Client: A helical leucine sits where two loops of my nanobody meet its target, the phage integrase N-terminal SAM-like domain-containing protein from Galbibacter pacificus.

The target: MQIHPINREAYAKMRNQLELKAYSANTIRMYLSEFAHLLKLLNDYPVKRLTSQCLKDYFLYCLKQEKMCERKMNGKINAIKFYFEQVLHQPKMFFDIPRPKKPLTLPQNTK

The starting nanobody: EVQLVESGGGLVQAGGSLRLSCAASGFTSEIERMTWYRQAPGKEREWVAAIFAGTMILYADSVKGRFTISRDNSKNTVYLQMNSLKPEDTAVYYCNVGEQKRRGDITDYWGQGTQVTVSS

This is the structural model for those sequences.
């Protein structure tokens, strides 16, 4: 699965901004991975047209379908907020998303 | 075998309504995305509406407020309720289903399409 051409510029701009802000290579990889998940799900819908409500729905989807723990969910939210706040220069966003303290079904020998 | 069965197309007068259905079967993994596309004669296929596992819903600007996508998880069926139809909505409507085999690995399946014709 690849990022649709309509969203490839958004991905490139996010990488550039992360590099300009001197984020670590590991953090850049993690943020781009989480952003790519959203872009692949959107397919040919432009990411910059998403509203805060759509993003809230996306986070709820990720929480329910991927059974994310608090750490993983916070990482995804931070990565997505970075795009809209730092790349698109939108006002800071706040999401009222439940953050489970322990993973629902994550195996221990991941990564 | 994966099968997508589309139905509900037809001829309708402008201002009328139709409900399209796409029944998905034969999937062995979670269905990640269900999307309606349409293609008018001489035009490229365009994205219309999508639903992600029943929680995230997106619409093209041209159909927002007139079309409603929904999903019946018990039947693995997606619907597209089309109200206030216009002649420019005339197209073959295709169902696209994204199955996640592995995390981040989505395979797309396409239906054969159902014709929607809106007369003025």
């Amino acid at each position: 699965m690849q990022i649709h051409p309509i969203n490839r510029e958004a991905y490139a701009k996010m990488r550039n901004q992360l590099e300009l802000k001197a984020y670590s290579a590991n953090t850049i990889r993690m943020y781009l991975s989480e952003f790519a998940h959203l872009l692949k799900l959107l397919n040919d819908y432009p990411v910059k047209r998403l509203t805060s409500q759509c993003l809230k729905d996306y986070f709820l989807y990720c929480l329910k379908q991927e059974k994310m723990c608090e750490r993983k969910m916070n990482g995804k939210i931070n990565a997505i907020k970075f795009y809209f706040e730092q790349v698109l220069h939108q006002p800071k966003m706040f999401f009222d998303i439940p953050r489970p303290k322990k993973p629902l079904t994550l195996p221990q020998n991941t990564k | 075998e994966v099968q997508l069965v589309e139905s509900g197309g037809g001829l309708v007068q402008a201002g009328g309504s139709l409900r399209l259905s796409c029944a998905a079967s034969g999937f062995t993994s979670e269905i990640e995305r269900m999307t309606w596309y349409r293609q008018a004669p001489g035009k490229e296929r365009e994205w219309v509406a999508a639903i992600f596992a029943g929680t995230m819903i997106l619409y093209a600007d041209s159909v927002k407020g007139r079309f409603t996508i929904s999903r019946d998880n018990s039947k693995n069926t997606v619907y597209l309720q089309m109200n206030s139809l216009k002649p420019e909505d005339t197209a073959v409507y295709y169902c696209n289903v994204g199955e996640q085999k592995r995390r981040g690995d989505i395979t797309d399946y396409w239906g054969q399409g159902t014709q929607v014709t809106v007369s003025s």

Consultant: That is target L41, numbering each chain sequentially rather than by an antibody scheme. Binder E32 in CDR1 and F52 in CDR2 rest against it. From the framework, Y37 hydrogen-bonds to target D44, and D61 forms a salt bridge with target R49. Every structure and binding verdict here is computed, not measured.

Client: What does F52Y/A53L/L58I do in CDR2?

Consultant: Predicted binding is stronger, making this the incumbent, the design we build on. Y52 keeps target L41 and L42, L53 reaches beyond target Y61 to L41 and Y58, and I58 trades target L50 for C54. The pose shifts: binder R33 meets target N43, while E32 loses target Y61 and R103 loses target E66. No single mutation can take the credit.

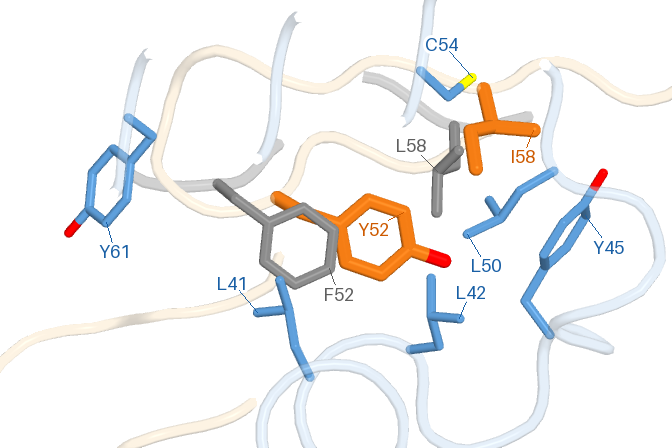
L58I and F52Y, old side chains gray and new ones orange, with target L41, L42, Y45, L50, C54 and Y61 in blue. Each close-up shows one of several predicted models, with close polar atoms joined by dashes; the text goes by what most predictions agree on, which may be fewer bonds.

Client: And R33K/G104S?

Consultant: Predicted binding is far weaker, with no reliable pose. R33, in CDR1, hydrogen-bonds to the backbone of target L41, whereas G104 in CDR3 only grazes the target. Lysine may not reproduce arginine's bonding geometry, though losing a flexible glycine could also matter.

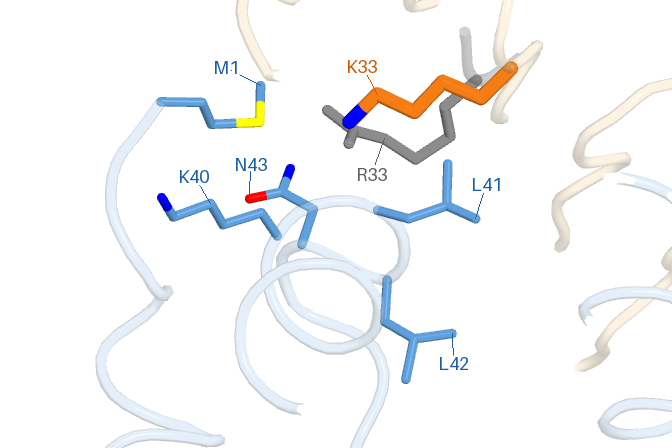
R33K beside target K40, L41 and N43.

Client: What about I57K?

Consultant: Predicted binding is essentially unchanged, so I57 stays. Either side chain at this CDR2 position merely brushes target C54.

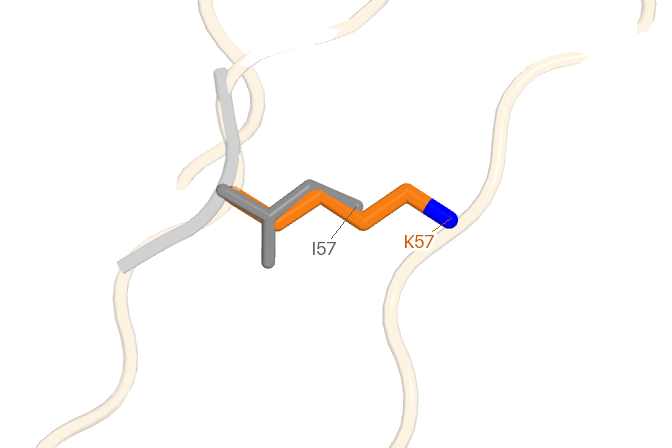
I57K, with no target residue close enough to draw.

Client: How does Y52T fare?

Consultant: It gives much weaker predicted binding, and no dependable pose. Threonine is probably too small to replace the ring lying against target L41 and L42.

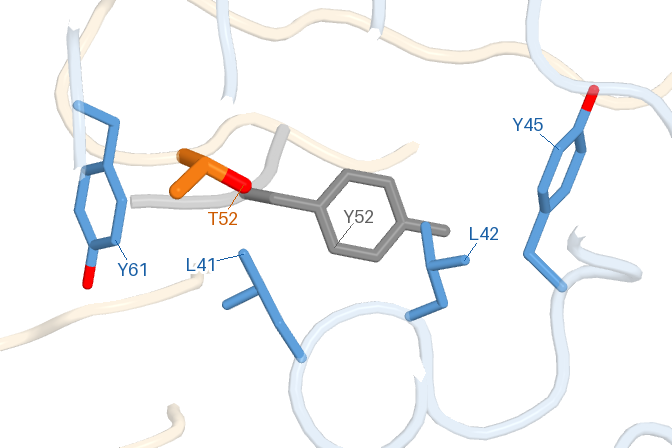
Y52T with target L41, L42, Y45 and Y61.

Client: What comes of T55V/I106L?

Consultant: Stronger predicted binding, and both mutations carry forward. In CDR2, V55 rests on target Y61, which threonine only skims; replacing a hydroxyl with a methyl plausibly suits that ring. Binder position 106 stays peripheral, now near target M1. Their contributions are not separated.

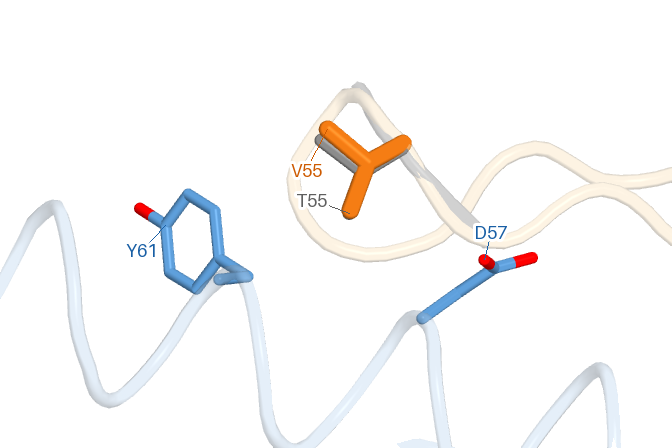
T55V beside target D57 and Y61.

Client: And K101I, in CDR3?

Consultant: Predicted binding strengthens, giving a new incumbent. Neither residue holds a steady contact with the target, so contacts do not explain the gain.

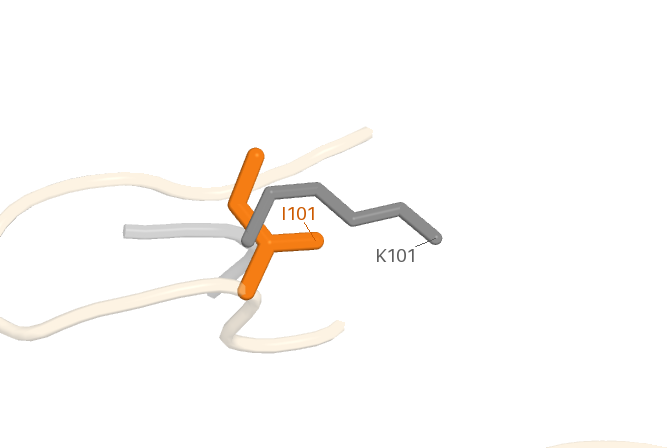
K101I, with no target residue within drawing range.

Client: What happens with L53D/L106T?

Consultant: This round is far weaker in predicted binding, with no convincing pose. L53 lies among target L41, Y58 and Y61, where burying a carboxylate would likely be costly. Changing L106, which hardly reaches target M1, may contribute too.

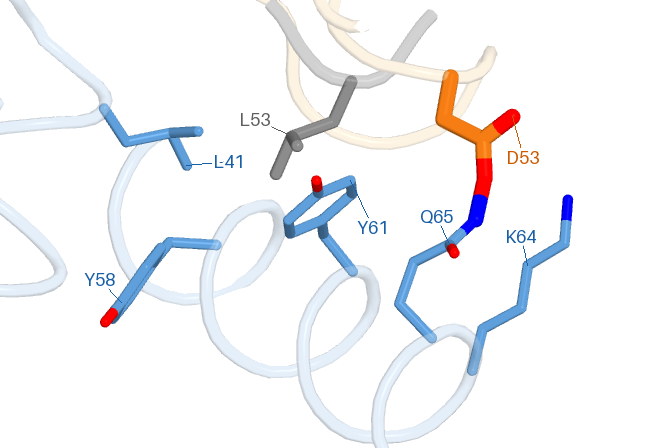
L53D among target L41, Y58 and Y61.

Client: What about the charge reversal R103E?

Consultant: Predicted binding holds about level, and the incumbent stands. By now R103, in CDR3, forms salt bridges with target E34 and E66, but also sits near the positive target K76. E103 has no lasting contact. Repulsion and the cost of shedding water may offset those bridges.

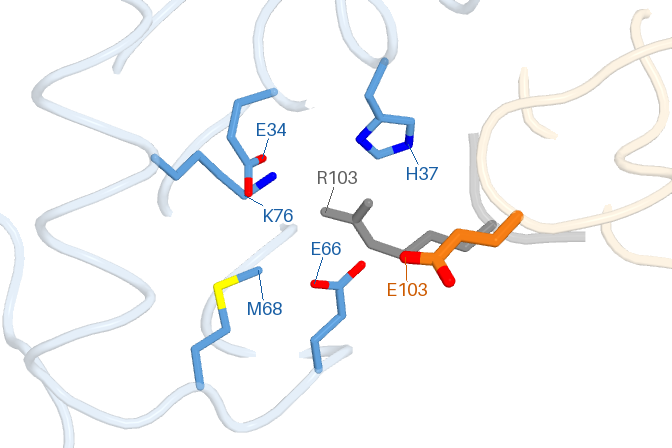
R103E with target E34, E66 and K76.

Client: And R33E/D105G/L106F?

Consultant: Predicted binding weakens sharply, and no pose is trustworthy. In the incumbent, R33 bonds to the backbone of target K40 and L41, D105 bonds to that of target M1, and L106 grazes the same methionine. Glutamate cannot donate hydrogen bonds to carbonyls, a plausible cause, but three mutations share the blame.

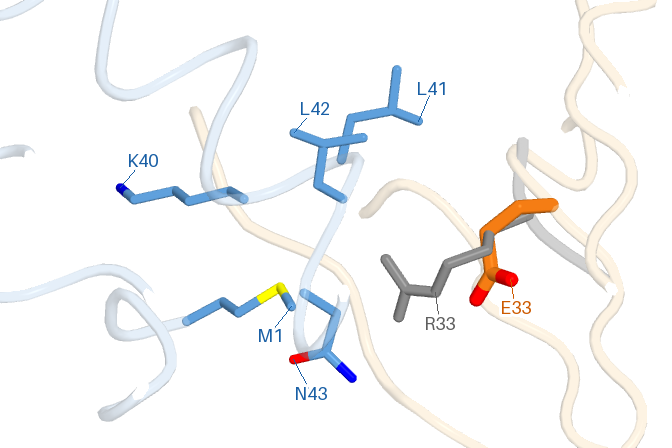
R33E laid onto the earlier design's pose, near target K40, L41 and N43.

Client: How about I58T/L106I?

Consultant: Much weaker predicted binding. T58 keeps target Y45 but loses C54, I106 skims target K40 instead of M1, and binder D105 loses its backbone bond. A smaller, more polar residue at 58 may cover its patch poorly, though this round does not isolate it.

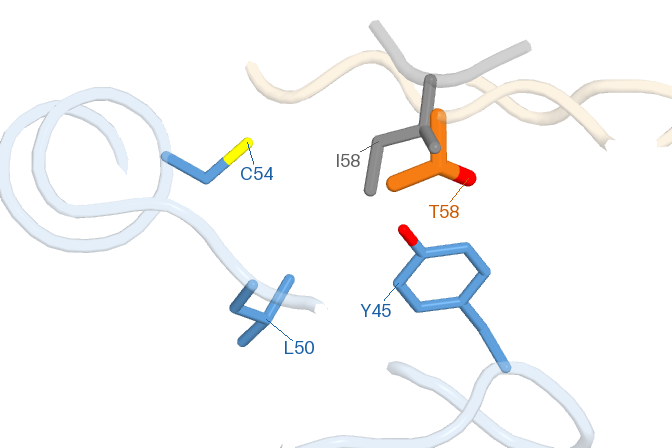
I58T beside target Y45, L50 and C54.

Client: What does Y52F/L53A/D108N give?

Consultant: About the same predicted binding, so it is not adopted. F52 retains target L41 and L42, suggesting the hydroxyl is dispensable. A53 keeps only target Y61, to which binder E32 regains a hydrogen bond, perhaps compensating. Position 108 in CDR3 remains marginal.

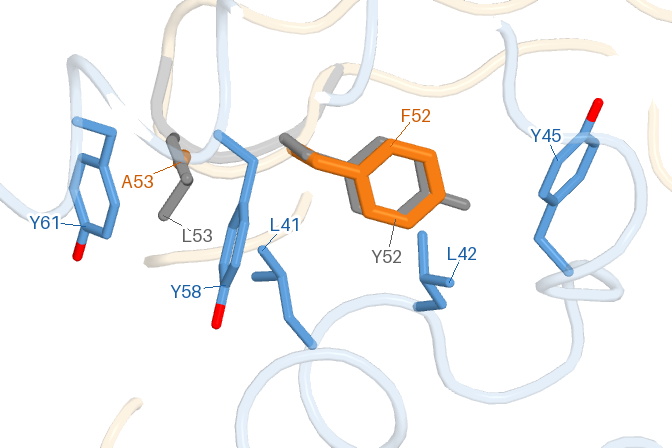
Y52F and L53A with target L41, L42, Y58 and Y61.

Client: And I58L alone?

Consultant: Binding is predicted to be weaker, so I58 stays. Both isomers touch target Y45, but leucine reaches target L50 in place of C54. Isoleucine's branching apparently fits this surface better.

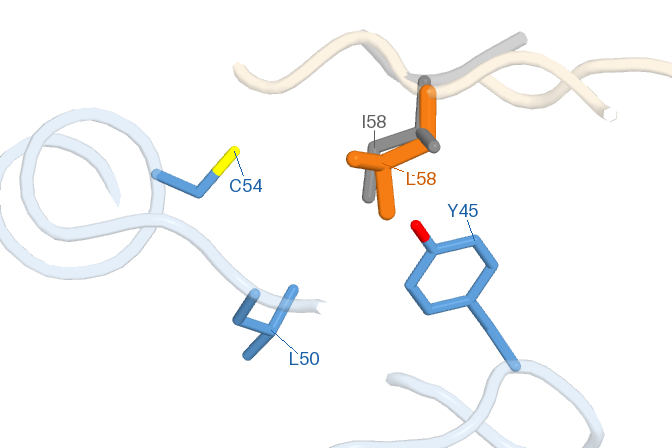
I58L with target Y45, L50 and C54.

Client: What about E32L?

Consultant: Predicted binding comes out stronger, and L32 joins the incumbent. Glutamate lightly touches target L41; leucine brushes both L41 and Y61. With contacts so slight, the benefit may come from removing a charge beside a hydrophobic patch.

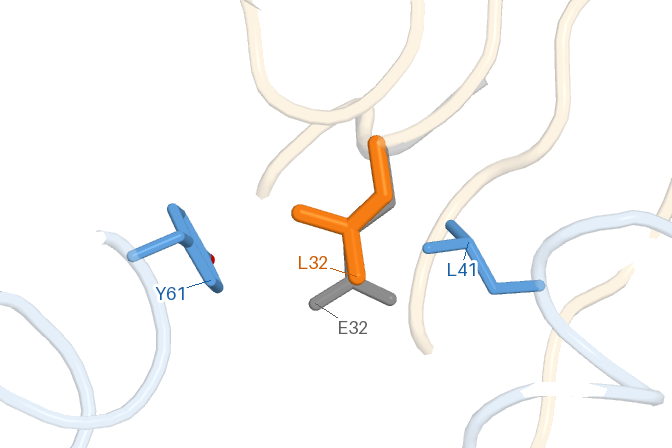
E32L beside target L41 and Y61.

Client: How does R33T do?

Consultant: Predicted binding is far weaker, without a credible pose. Threonine is presumably too short to reach the backbone of target K40 and L41 or lie against N43. Here the loss belongs to binder position 33 alone.

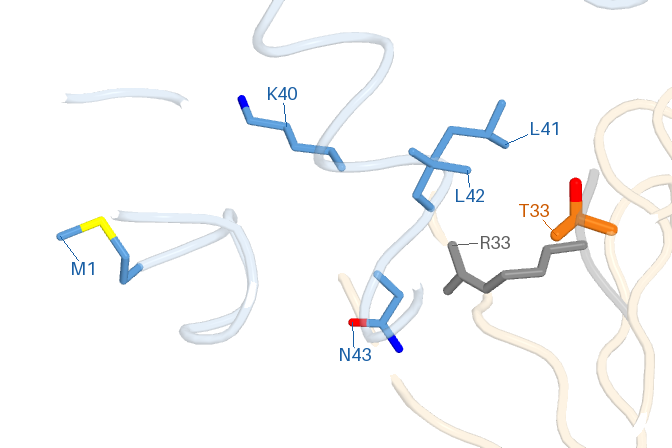
R33T near target K40, L41 and N43.

Client: And E30D/Y52R/D105E?

Consultant: These greatly weaken predicted binding and leave the pose uncertain. Shortening E30 in CDR1 could break its hydrogen bond to target Y61, while R52 would bring charge against target L41 and L42. D105 now only grazes target M1. The individual effects remain unresolved.

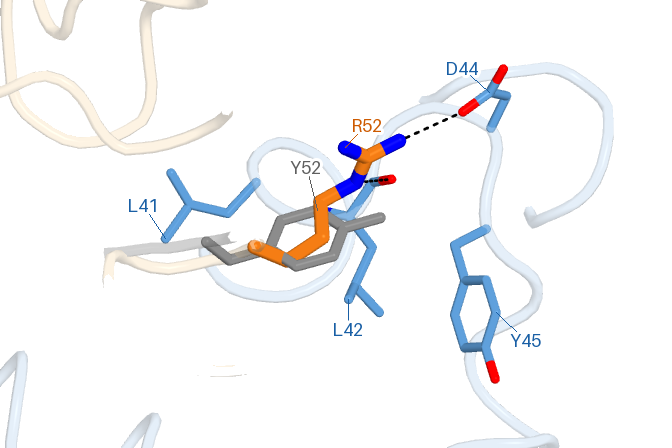
Y52R with target L41, L42, D44 and Y45.

Client: What of Y52L/L53W/I58M?

Consultant: Far weaker predicted binding, with no settled pose. The incumbent's three residues cover target L41, L42, Y45, C54, Y58 and Y61. Their replacements are all hydrophobic, which suggests that shape matters as well as greasiness.

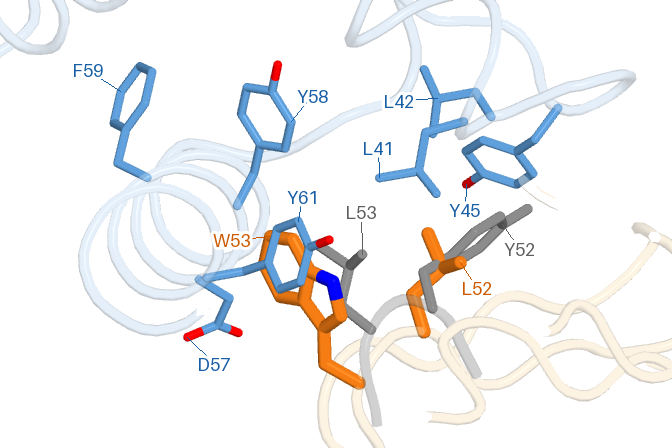
L53W and Y52L among target L41, L42, Y58 and Y61.

Client: And Y52V?

Consultant: Predicted binding is much weaker. Valine retains target L41 but misses L42, and binder I58 loses target C54. A new contact between binder M56 and target Y58 apparently cannot make up for the ring's breadth.

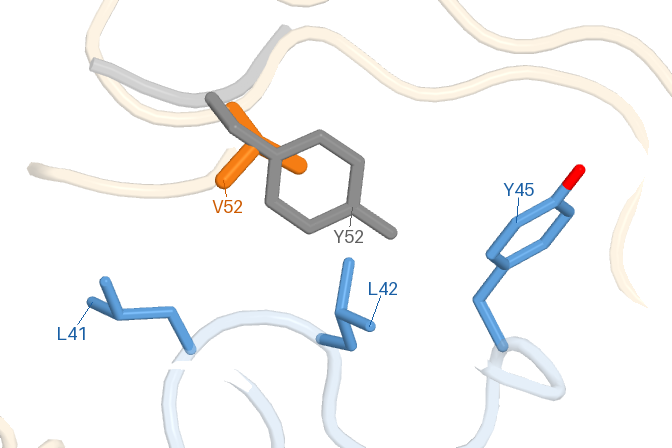
Y52V beside target L41, L42 and Y45.

Client: What does R33F do?

Consultant: It makes predicted binding far weaker. Arginine's backbone bonds disappear, and F33 just brushes target K64 in a shifted pose. Binder Y37 loses its packing against target D44, and binder D61 its salt bridge to target R49. Arginine seems to help position the whole nanobody.

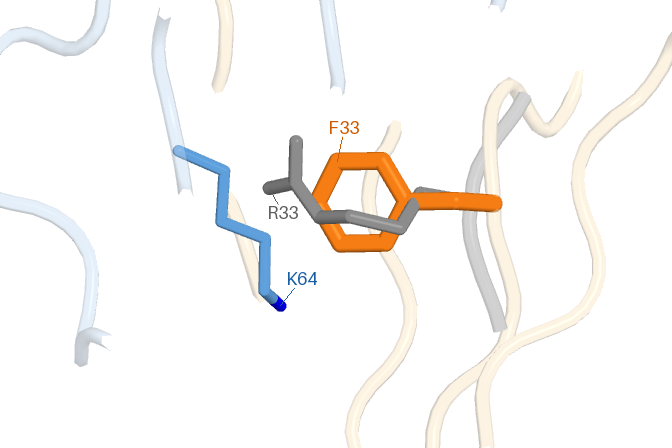
R33F near target K64, with the old binder laid onto the new pose.

Client: Which design is best overall?

Consultant: The one carrying E32L/F52Y/A53L/T55V/L58I/K101I/I106L. Its predicted binding is far stronger than the start's, and its interface is confidently modelled.

Its sequence: EVQLVESGGGLVQAGGSLRLSCAASGFTSEILRMTWYRQAPGKEREWVAAIYLGVMIIYADSVKGRFTISRDNSKNTVYLQMNSLKPEDTAVYYCNVGEQIRRGDLTDYWGQGTQVTVSS

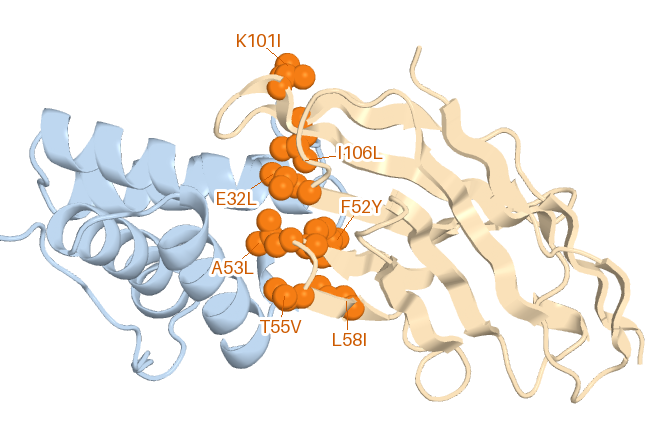
The whole final complex, target pale blue and binder pale orange, with side chains that differ from the start as orange spheres.

Client: So what does this target want from a binder?

Consultant: The predictions favor arginine at binder position 33, bonding to the backbone of target K40 and L41; an aromatic ring at 52, spanning target L41 and L42; and isoleucine at 58, against target Y45 and C54. Around target Y61, they lean toward nonpolar residues at binder positions 32, 53 and 55, although only 32 is tested alone and alanine at 53 is tolerated in one combination.

Framework Y37, W47 and D61 meet target D44, Y45 and R49 respectively, but are never varied. Binder positions 57 and 103 each tolerate a change of charge, and I101 helps for no visible reason.

The predictions argue against replacing R33, shrinking the ring at 52, or bringing charge to 52 or 53. Even hydrophobic swaps need care, since leucine falls short of isoleucine at 58.